Q: What is the target?

A: A sigma-70 family RNA polymerase sigma factor from Clostridium, or possibly one domain of it.

Q: Take these sequences.

Target: MKEDELIRGLINKEEKAFNFIVNKYGLTILKIIKSILKEPHEKDFIIECYDDTYMKALENISKHKKDCEFRVWIYTIAKYTALDYKRKLKRLYKNDELDDKDAVSKGVEDIYIEREDLKIINEIYKKLDREDQILFKDKFIKNCDTEYLKEKYFISRDTLYKRISRLRNKCRKIREEIREEREA

Starting binder, a 67-residue minibinder: MKFESFEEAIKEFREAIDNGDIEKARELLLYLLDYIIETDSDDDELQQLIQQYKSLLFRRYLNGSSR

Predicted starting complex, target first:
Amino acid sequence: MKEDELIRGLINKEEKAFNFIVNKYGLTILKIIKSILKEPHEKDFIIECYDDTYMKALENISKHKKDCEFRVWIYTIAKYTALDYKRKLKRLYKNDELDDKDAVSKGVEDIYIEREDLKIINEIYKKLDREDQILFKDKFIKNCDTEYLKEKYFISRDTLYKRISRLRNKCRKIREEIREEREA
Amino acid sequence: MKFESFEEAIKEFREAIDNGDIEKARELLLYLLDYIIETDSDDDELQQLIQQYKSLLFRRYLNGSSR
């Protein structure tokens, strides 16, 4: 399939074009993501990142200026999507997004973040049940908006907010338990 | 996620795909990916798993559930 035909097919949401990019680029995209998300607390998000790479590429395909090959372009999206996941995971822990406090961006130097602090996020995640794990990824890693989550879970806005609030409280409790065990 | 064998994980993966359960399919794909890479398996097996998974991913793309 020629590049112009591929781009047109992706813009038009044709299954043939989508199958082509998965067949040709999928393995390499997956390997790029694994090479970046290689820490134990990051590995659970590799497939989510793989999915998001395609969604971001397809959302932006009409803006592709052909200033580079499509292969280079989609691999670049994979790389930056994975780096964005890595940064979000680090920020989520450091900025106390699991508490009810505001997520405040700050100039705190990354070199002071301990590997043990990053492992706490993964420990929290693994202690959650399956439904809470899905919501954790959707809300805190992928930053899905409220309307999308309402439709995905088939629930009211109020019910969704209550679930998110309960999830934050569960995560906070788990985090405090882990920190107390470490300091004991 | 814990399985008695690689074949059991493959069976569960195919069932998740058949049932349209993308969250379970993602977890199983992650497990299978780690197993295959640790055993120096060839890229053809990874490619087959990716090909099986793509139908769920395409359906999500068409339905606008990309977030």

Where do they meet?

A: The binder's second and third helices lie against a mostly helical surface. There the target presents hydrophobic Phe18, Val22, Ile47, Tyr50, Tyr54, Met55 and Leu58 among charged residues such as Glu15, Lys31, Asp51 and Arg130. All structures and binding changes here are computed predictions, not measurements.

Q: The starting binder is the first template, meaning the best design so far. Which binds more strongly, the template or a variant with Met1→Tyr, Arg26→Asn and Leu46→Ile?

A: The template, by a wide predicted margin. The variant has no reliable pose. In the template, Met1 makes no steady contact, Leu46 touches target Leu27, and Arg26 on helix 2 forms salt bridges with target Glu48 and Asp51. The three substitutions cannot be judged separately.

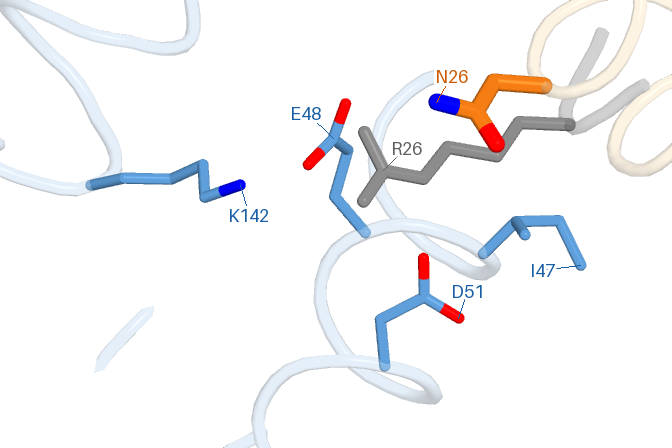
Arg26→Asn overlaid on the earlier pose near target Ile47, Glu48 and Asp51, with the old side chain gray, the new orange and target residues blue. Here and below, any dashes link polar atoms that lie close in one sampled model; some don't hold up in repeat predictions, and the text doesn't count them.

Q: Do Lys24→Arg, Asp43→Glu and Lys54→Met together improve binding?

A: Yes, an improvement is predicted, and this becomes the template. On helix 3, Lys54 touched target Asn19 and Val22, whereas Met54 nestles against target Phe18, Val22, Tyr50 and Tyr54. An uncharged chain plausibly suits that aromatic patch, though its contribution is not isolated. Arg24 only grazes target Arg130, and Glu43 keeps the salt bridge to target Lys31.

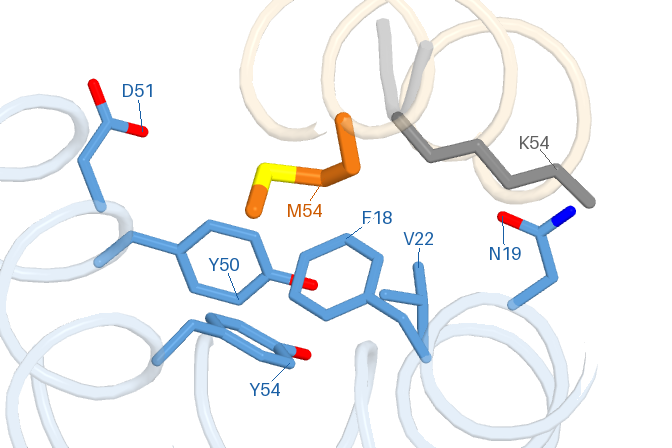
Lys54→Met beside target Phe18, Val22, Tyr50 and Tyr54.

Q: Does the Tyr61→Trp variant bind more tightly than the template?

A: Yes, it is predicted to, and it is carried forward. Late in helix 3, tyrosine touched target Lys13, Met55 and Leu58. Tryptophan trades Lys13 for target Phe18 and Tyr54, so its larger ring probably covers the hydrophobic patch better.

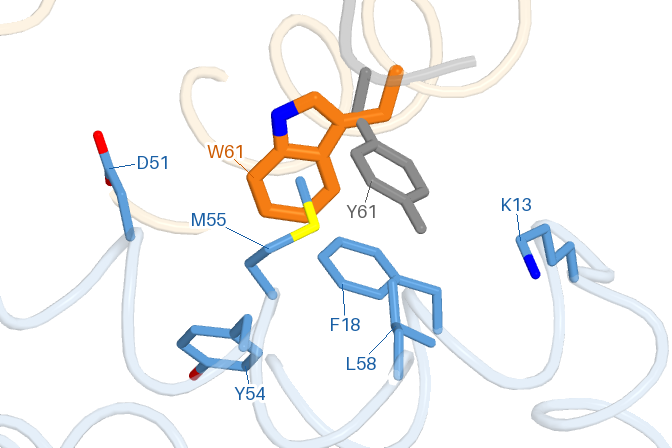
Tyr61→Trp among target Phe18, Tyr54, Met55 and Leu58.

Q: Claim: Arg24→Ile makes a better binder. Agree or disagree?

A: Disagree; it is modelled to bind worse. Arg24 on helix 2 sits near the like-charged target Arg130, while isoleucine makes no steady contact. Removing a repulsion might seem helpful, but binder Glu27 also loses its salt bridge to Arg130, which may contribute to the decline.

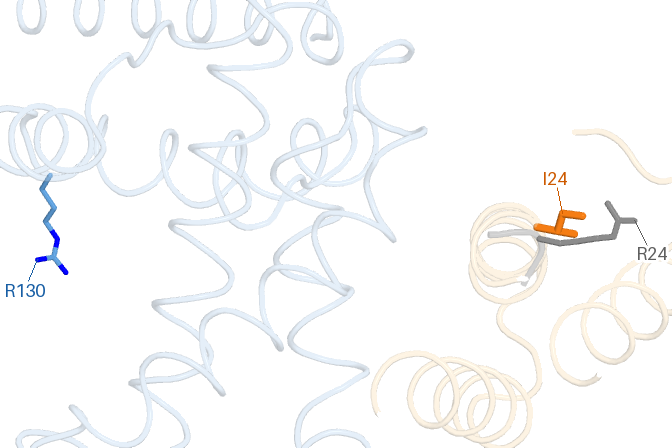
Arg24→Ile near target Arg130.

Q: Is the Ser66→Tyr variant a stronger binder?

A: No, it is expected to bind about as well, so serine stays. Serine in the binder's tail has no steady partner, and tyrosine reaches target Met55. Elsewhere, binder Gln51 and Ser55 lose hydrogen bonds, perhaps offsetting the gain.

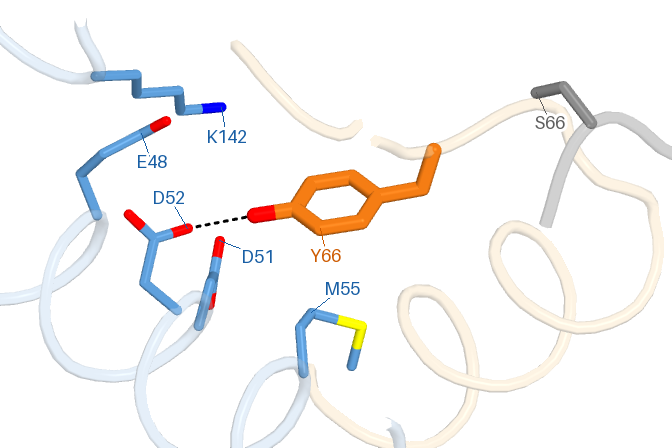
Ser66→Tyr near target Asp51 and Met55, with the old binder overlaid on the new pose.

Q: Rank Ile50→Leu against the template: which binds more strongly?

A: Neither; the predictions look equivalent, and isoleucine remains. Both isomers rest against target Tyr50 from helix 3, so the position of the branch seems to matter little here.

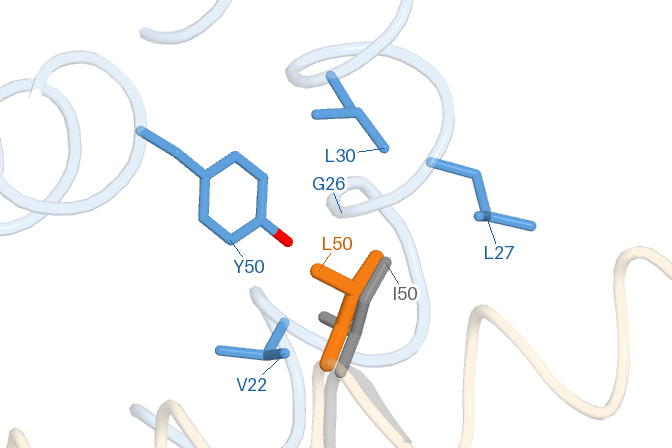
Ile50→Leu near target Leu27, Leu30 and Tyr50.

Q: Does Arg26→Met represent an improvement?

A: No; predicted binding is neither better nor worse, and arginine stays. Methionine retains the packing on target Ile47 but gives up the salt bridges to target Glu48 and Asp51. It also removes a positive charge near target Lys142, which may compensate. The bridges appear dispensable.

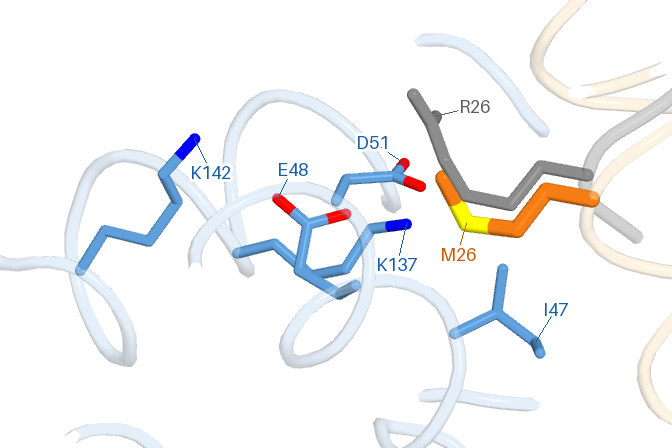
Arg26→Met beside target Ile47, Glu48, Asp51 and Lys142.

Q: Does Asp21→Val tighten binding?

A: No, computed binding is essentially unchanged, and the template stands. This loop aspartate pairs with target Arg130, which valine merely brushes. That salt bridge apparently adds little.

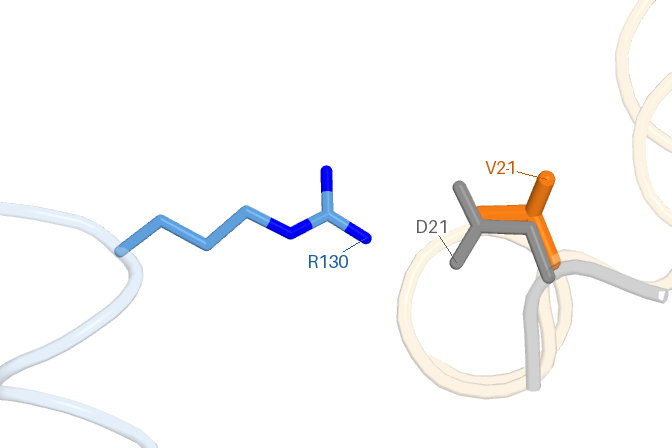
Asp21→Val near target Arg130.

Q: Claim: the Arg59→Leu variant beats the template. Agree?

A: Disagree; it is predicted to bind far worse. Arg59 on helix 3 lies against target Glu15 and forms a salt bridge with it. With leucine, which cannot pair with an acid, no dependable pose emerges. This charge pair may help set the binder's position.

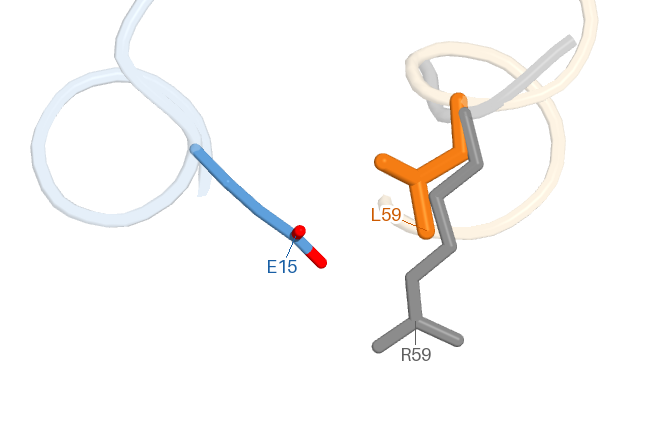
Arg59→Leu overlaid on the earlier pose beside target Glu15.

Q: Is Arg26→Leu a stronger binder?

A: No, it is a far weaker one in the prediction. Arginine spans target Ile47, Glu48 and Asp51, while the leucine variant finds no convincing pose. Since methionine is tolerated, lost charge alone cannot explain this. The position may need a long, flexible chain.

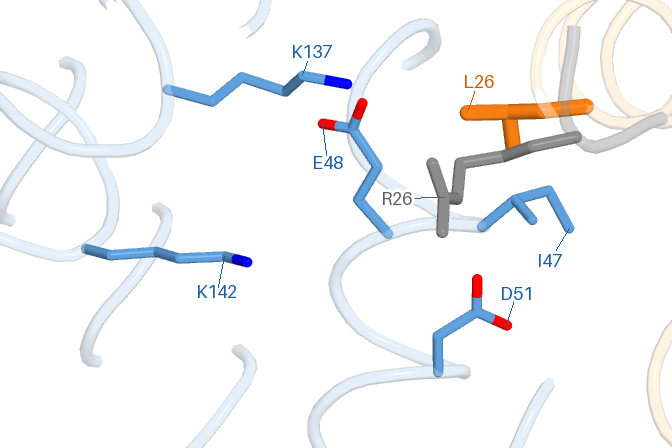
Arg26→Leu near target Ile47, Glu48 and Asp51.

Q: Which ranks higher, Leu30→Tyr or the template?

A: The template is predicted to bind much more strongly. The binder's Leu30, on helix 2, fits against target Lys43, Asp44 and Ile47. Tyrosine loses Lys43 but hydrogen-bonds to the backbone of the other two, while binder Trp61 parts from target Tyr54. The bulky ring may shift the binder at a cost those bonds cannot repay.

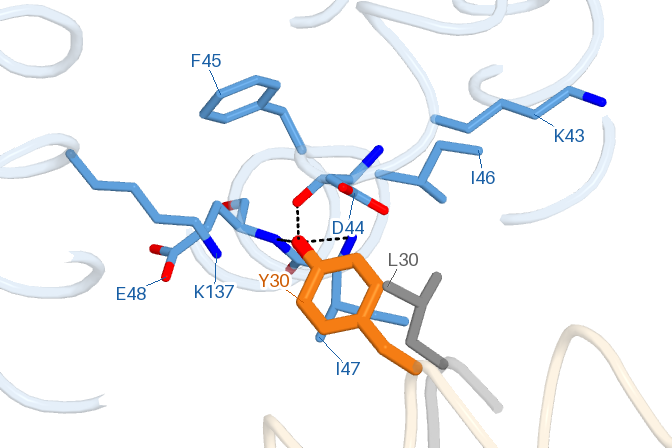
Leu30→Tyr against target Lys43, Asp44 and Ile47.

Q: Are Leu30→Ile and Phe58→Leu an improvement together?

A: No, a large regression is predicted. Ile30 loses target Lys43. On helix 3, Phe58 touches target Lys13, Glu14, Glu15, Phe18 and Leu58, and its replacement keeps only Glu15 and Phe18. Packing thins on both helices, so either substitution could be responsible.

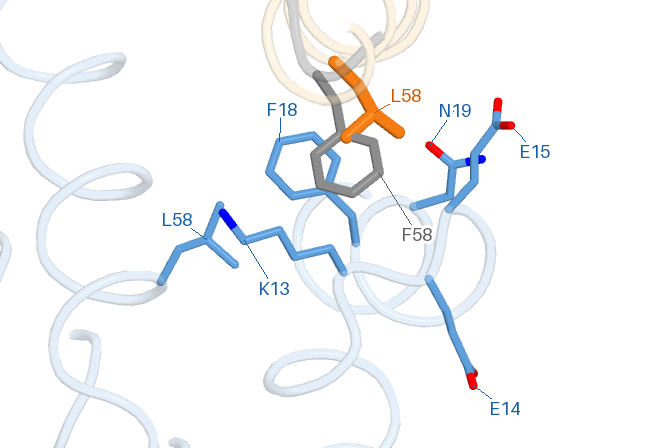
Phe58→Leu near target Lys13, Glu15, Phe18 and Leu58.

Q: Does a variant with Leu33→Pro and Leu46→Arg bind more tightly?

A: No; modelled binding is much weaker. Binder Leu33 rests on target Leu30, whereas proline only skims target Ile47 and may distort helix 2. On helix 3, Leu46 touches target Leu27, but arginine finds no steady partner. Their separate effects are unknown.

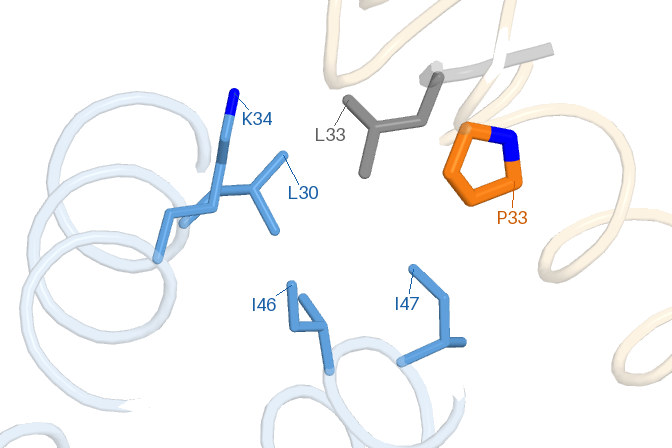
Leu33→Pro near target Leu30, Lys34 and Ile47.

Q: Claim: Glu23→Tyr, Phe58→His and Arg59→Ser make a better binder. Agree or disagree?

A: Disagree; the prediction is worse. Tyr23 on helix 2 keeps the contact with target Ile134 and removes a like charge near target Glu48. However, His58 retains only target Phe18, and Ser59 loses the bridge to target Glu15. The helix 3 losses are plausible causes, though neither is isolated.

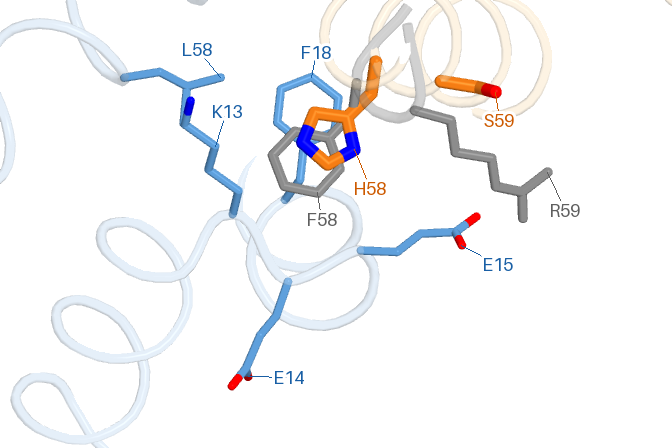
Phe58→His and Arg59→Ser near target Lys13, Glu15 and Phe18.

Q: Is Phe58→Leu on its own a stronger binder?

A: No, it is predicted to be weaker. The smaller side chain again loses target Lys13, Glu14 and Leu58, suggesting that a broad ring suits this spot. The drop is milder than with Leu30→Ile included, so that substitution probably does harm too.

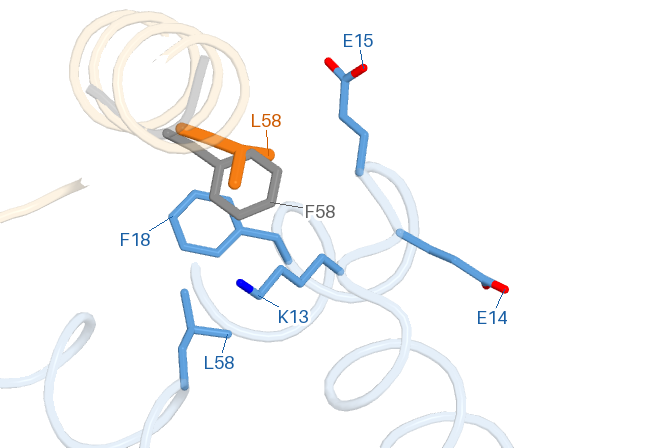
Phe58→Leu beside target Lys13, Glu14, Phe18 and Leu58.

Q: Rank Phe58→Tyr with Leu62→Ile against the template.

A: The variant appears stronger in the prediction and becomes the template. Tyr58 keeps the ring against target Glu15, Phe18 and Leu58 and adds a hydrogen bond to the backbone of target Lys13. Ile62, at the end of helix 3, touches Lys13 as leucine did. The new bond is an appealing explanation, but the substitutions are only seen together.

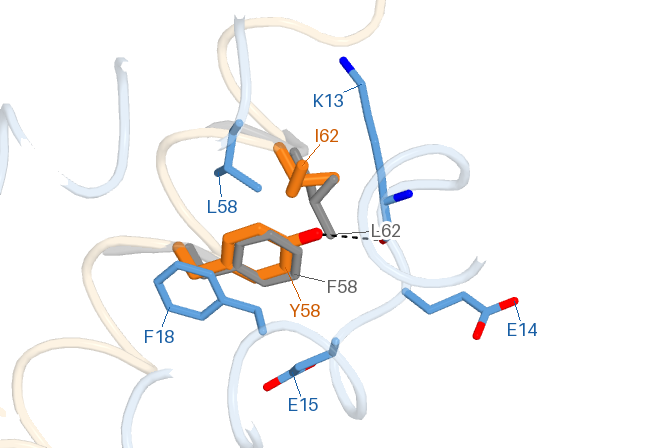
Phe58→Tyr and Leu62→Ile near target Lys13, Glu15, Phe18 and Leu58.

Q: Does Glu43→Asp improve binding?

A: Yes, it is a predicted improvement and is kept, restoring the starting residue. This loop position loses its salt bridge to target Lys31 and has no steady contact left, so its own contacts do not explain the gain. A small shift may help, as binder Leu33 now reaches target Ile46 and binder Ile37 reaches Lys31.

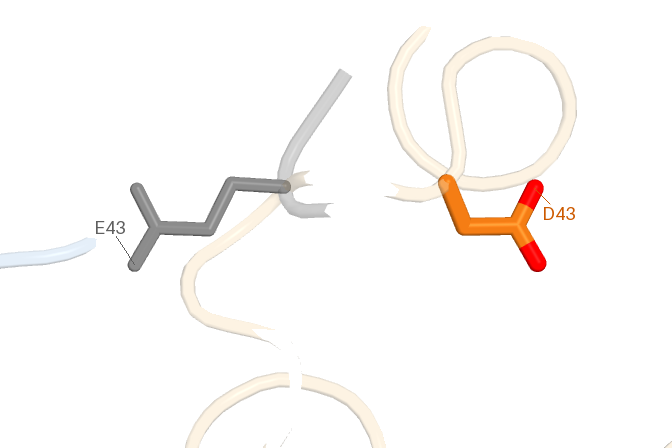
Glu43→Asp, with the old binder overlaid on the new pose and no target residue close enough to draw.

Q: Which design is best overall?

A: That last variant, which is predicted to bind far better than the starting binder and has a confidently modelled interface. It carries Lys24→Arg, Lys54→Met, Phe58→Tyr, Tyr61→Trp and Leu62→Ile.

Final binder: MKFESFEEAIKEFREAIDNGDIERARELLLYLLDYIIETDSDDDELQQLIQQYMSLLYRRWINGSSR

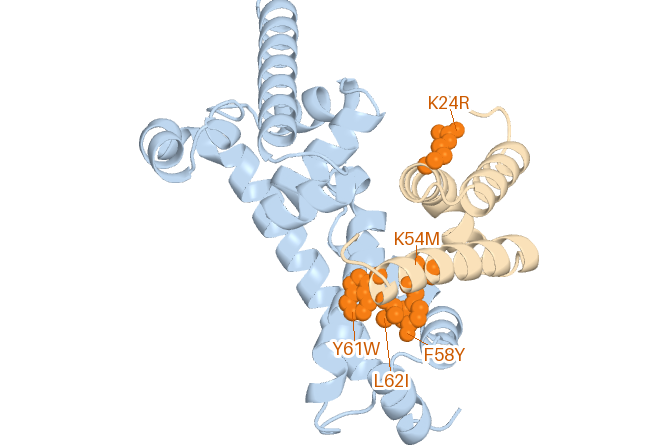
The final complex, with the target pale blue, the binder pale orange and side chains that differ from the start as orange spheres.

Q: What does this target want from a binder?

A: The predictions favor large hydrophobic side chains on helix 3 covering target Phe18, Tyr54, Met55 and Leu58: tryptophan at binder position 61, a six-membered aromatic ring at 58 and probably methionine at 54. Beside them, they favor Arg59 paired with target Glu15.

On helix 2, they favor leucine at 30 and a long, flexible arginine or methionine at 26, both against target Ile47. Arginine is preferred to isoleucine at 24, and in the loop aspartate is preferred to glutamate at 43. Positions 21, 50 and 66 accept the alternatives tried without gain.

They argue against leucine at 26, 58 or 59, against tyrosine or probably isoleucine at 30, and against combining Pro33 with Arg46. Salt bridges need judging individually, since the one from Arg59 appears important while those from positions 21, 26 and 43 can go without a predicted penalty.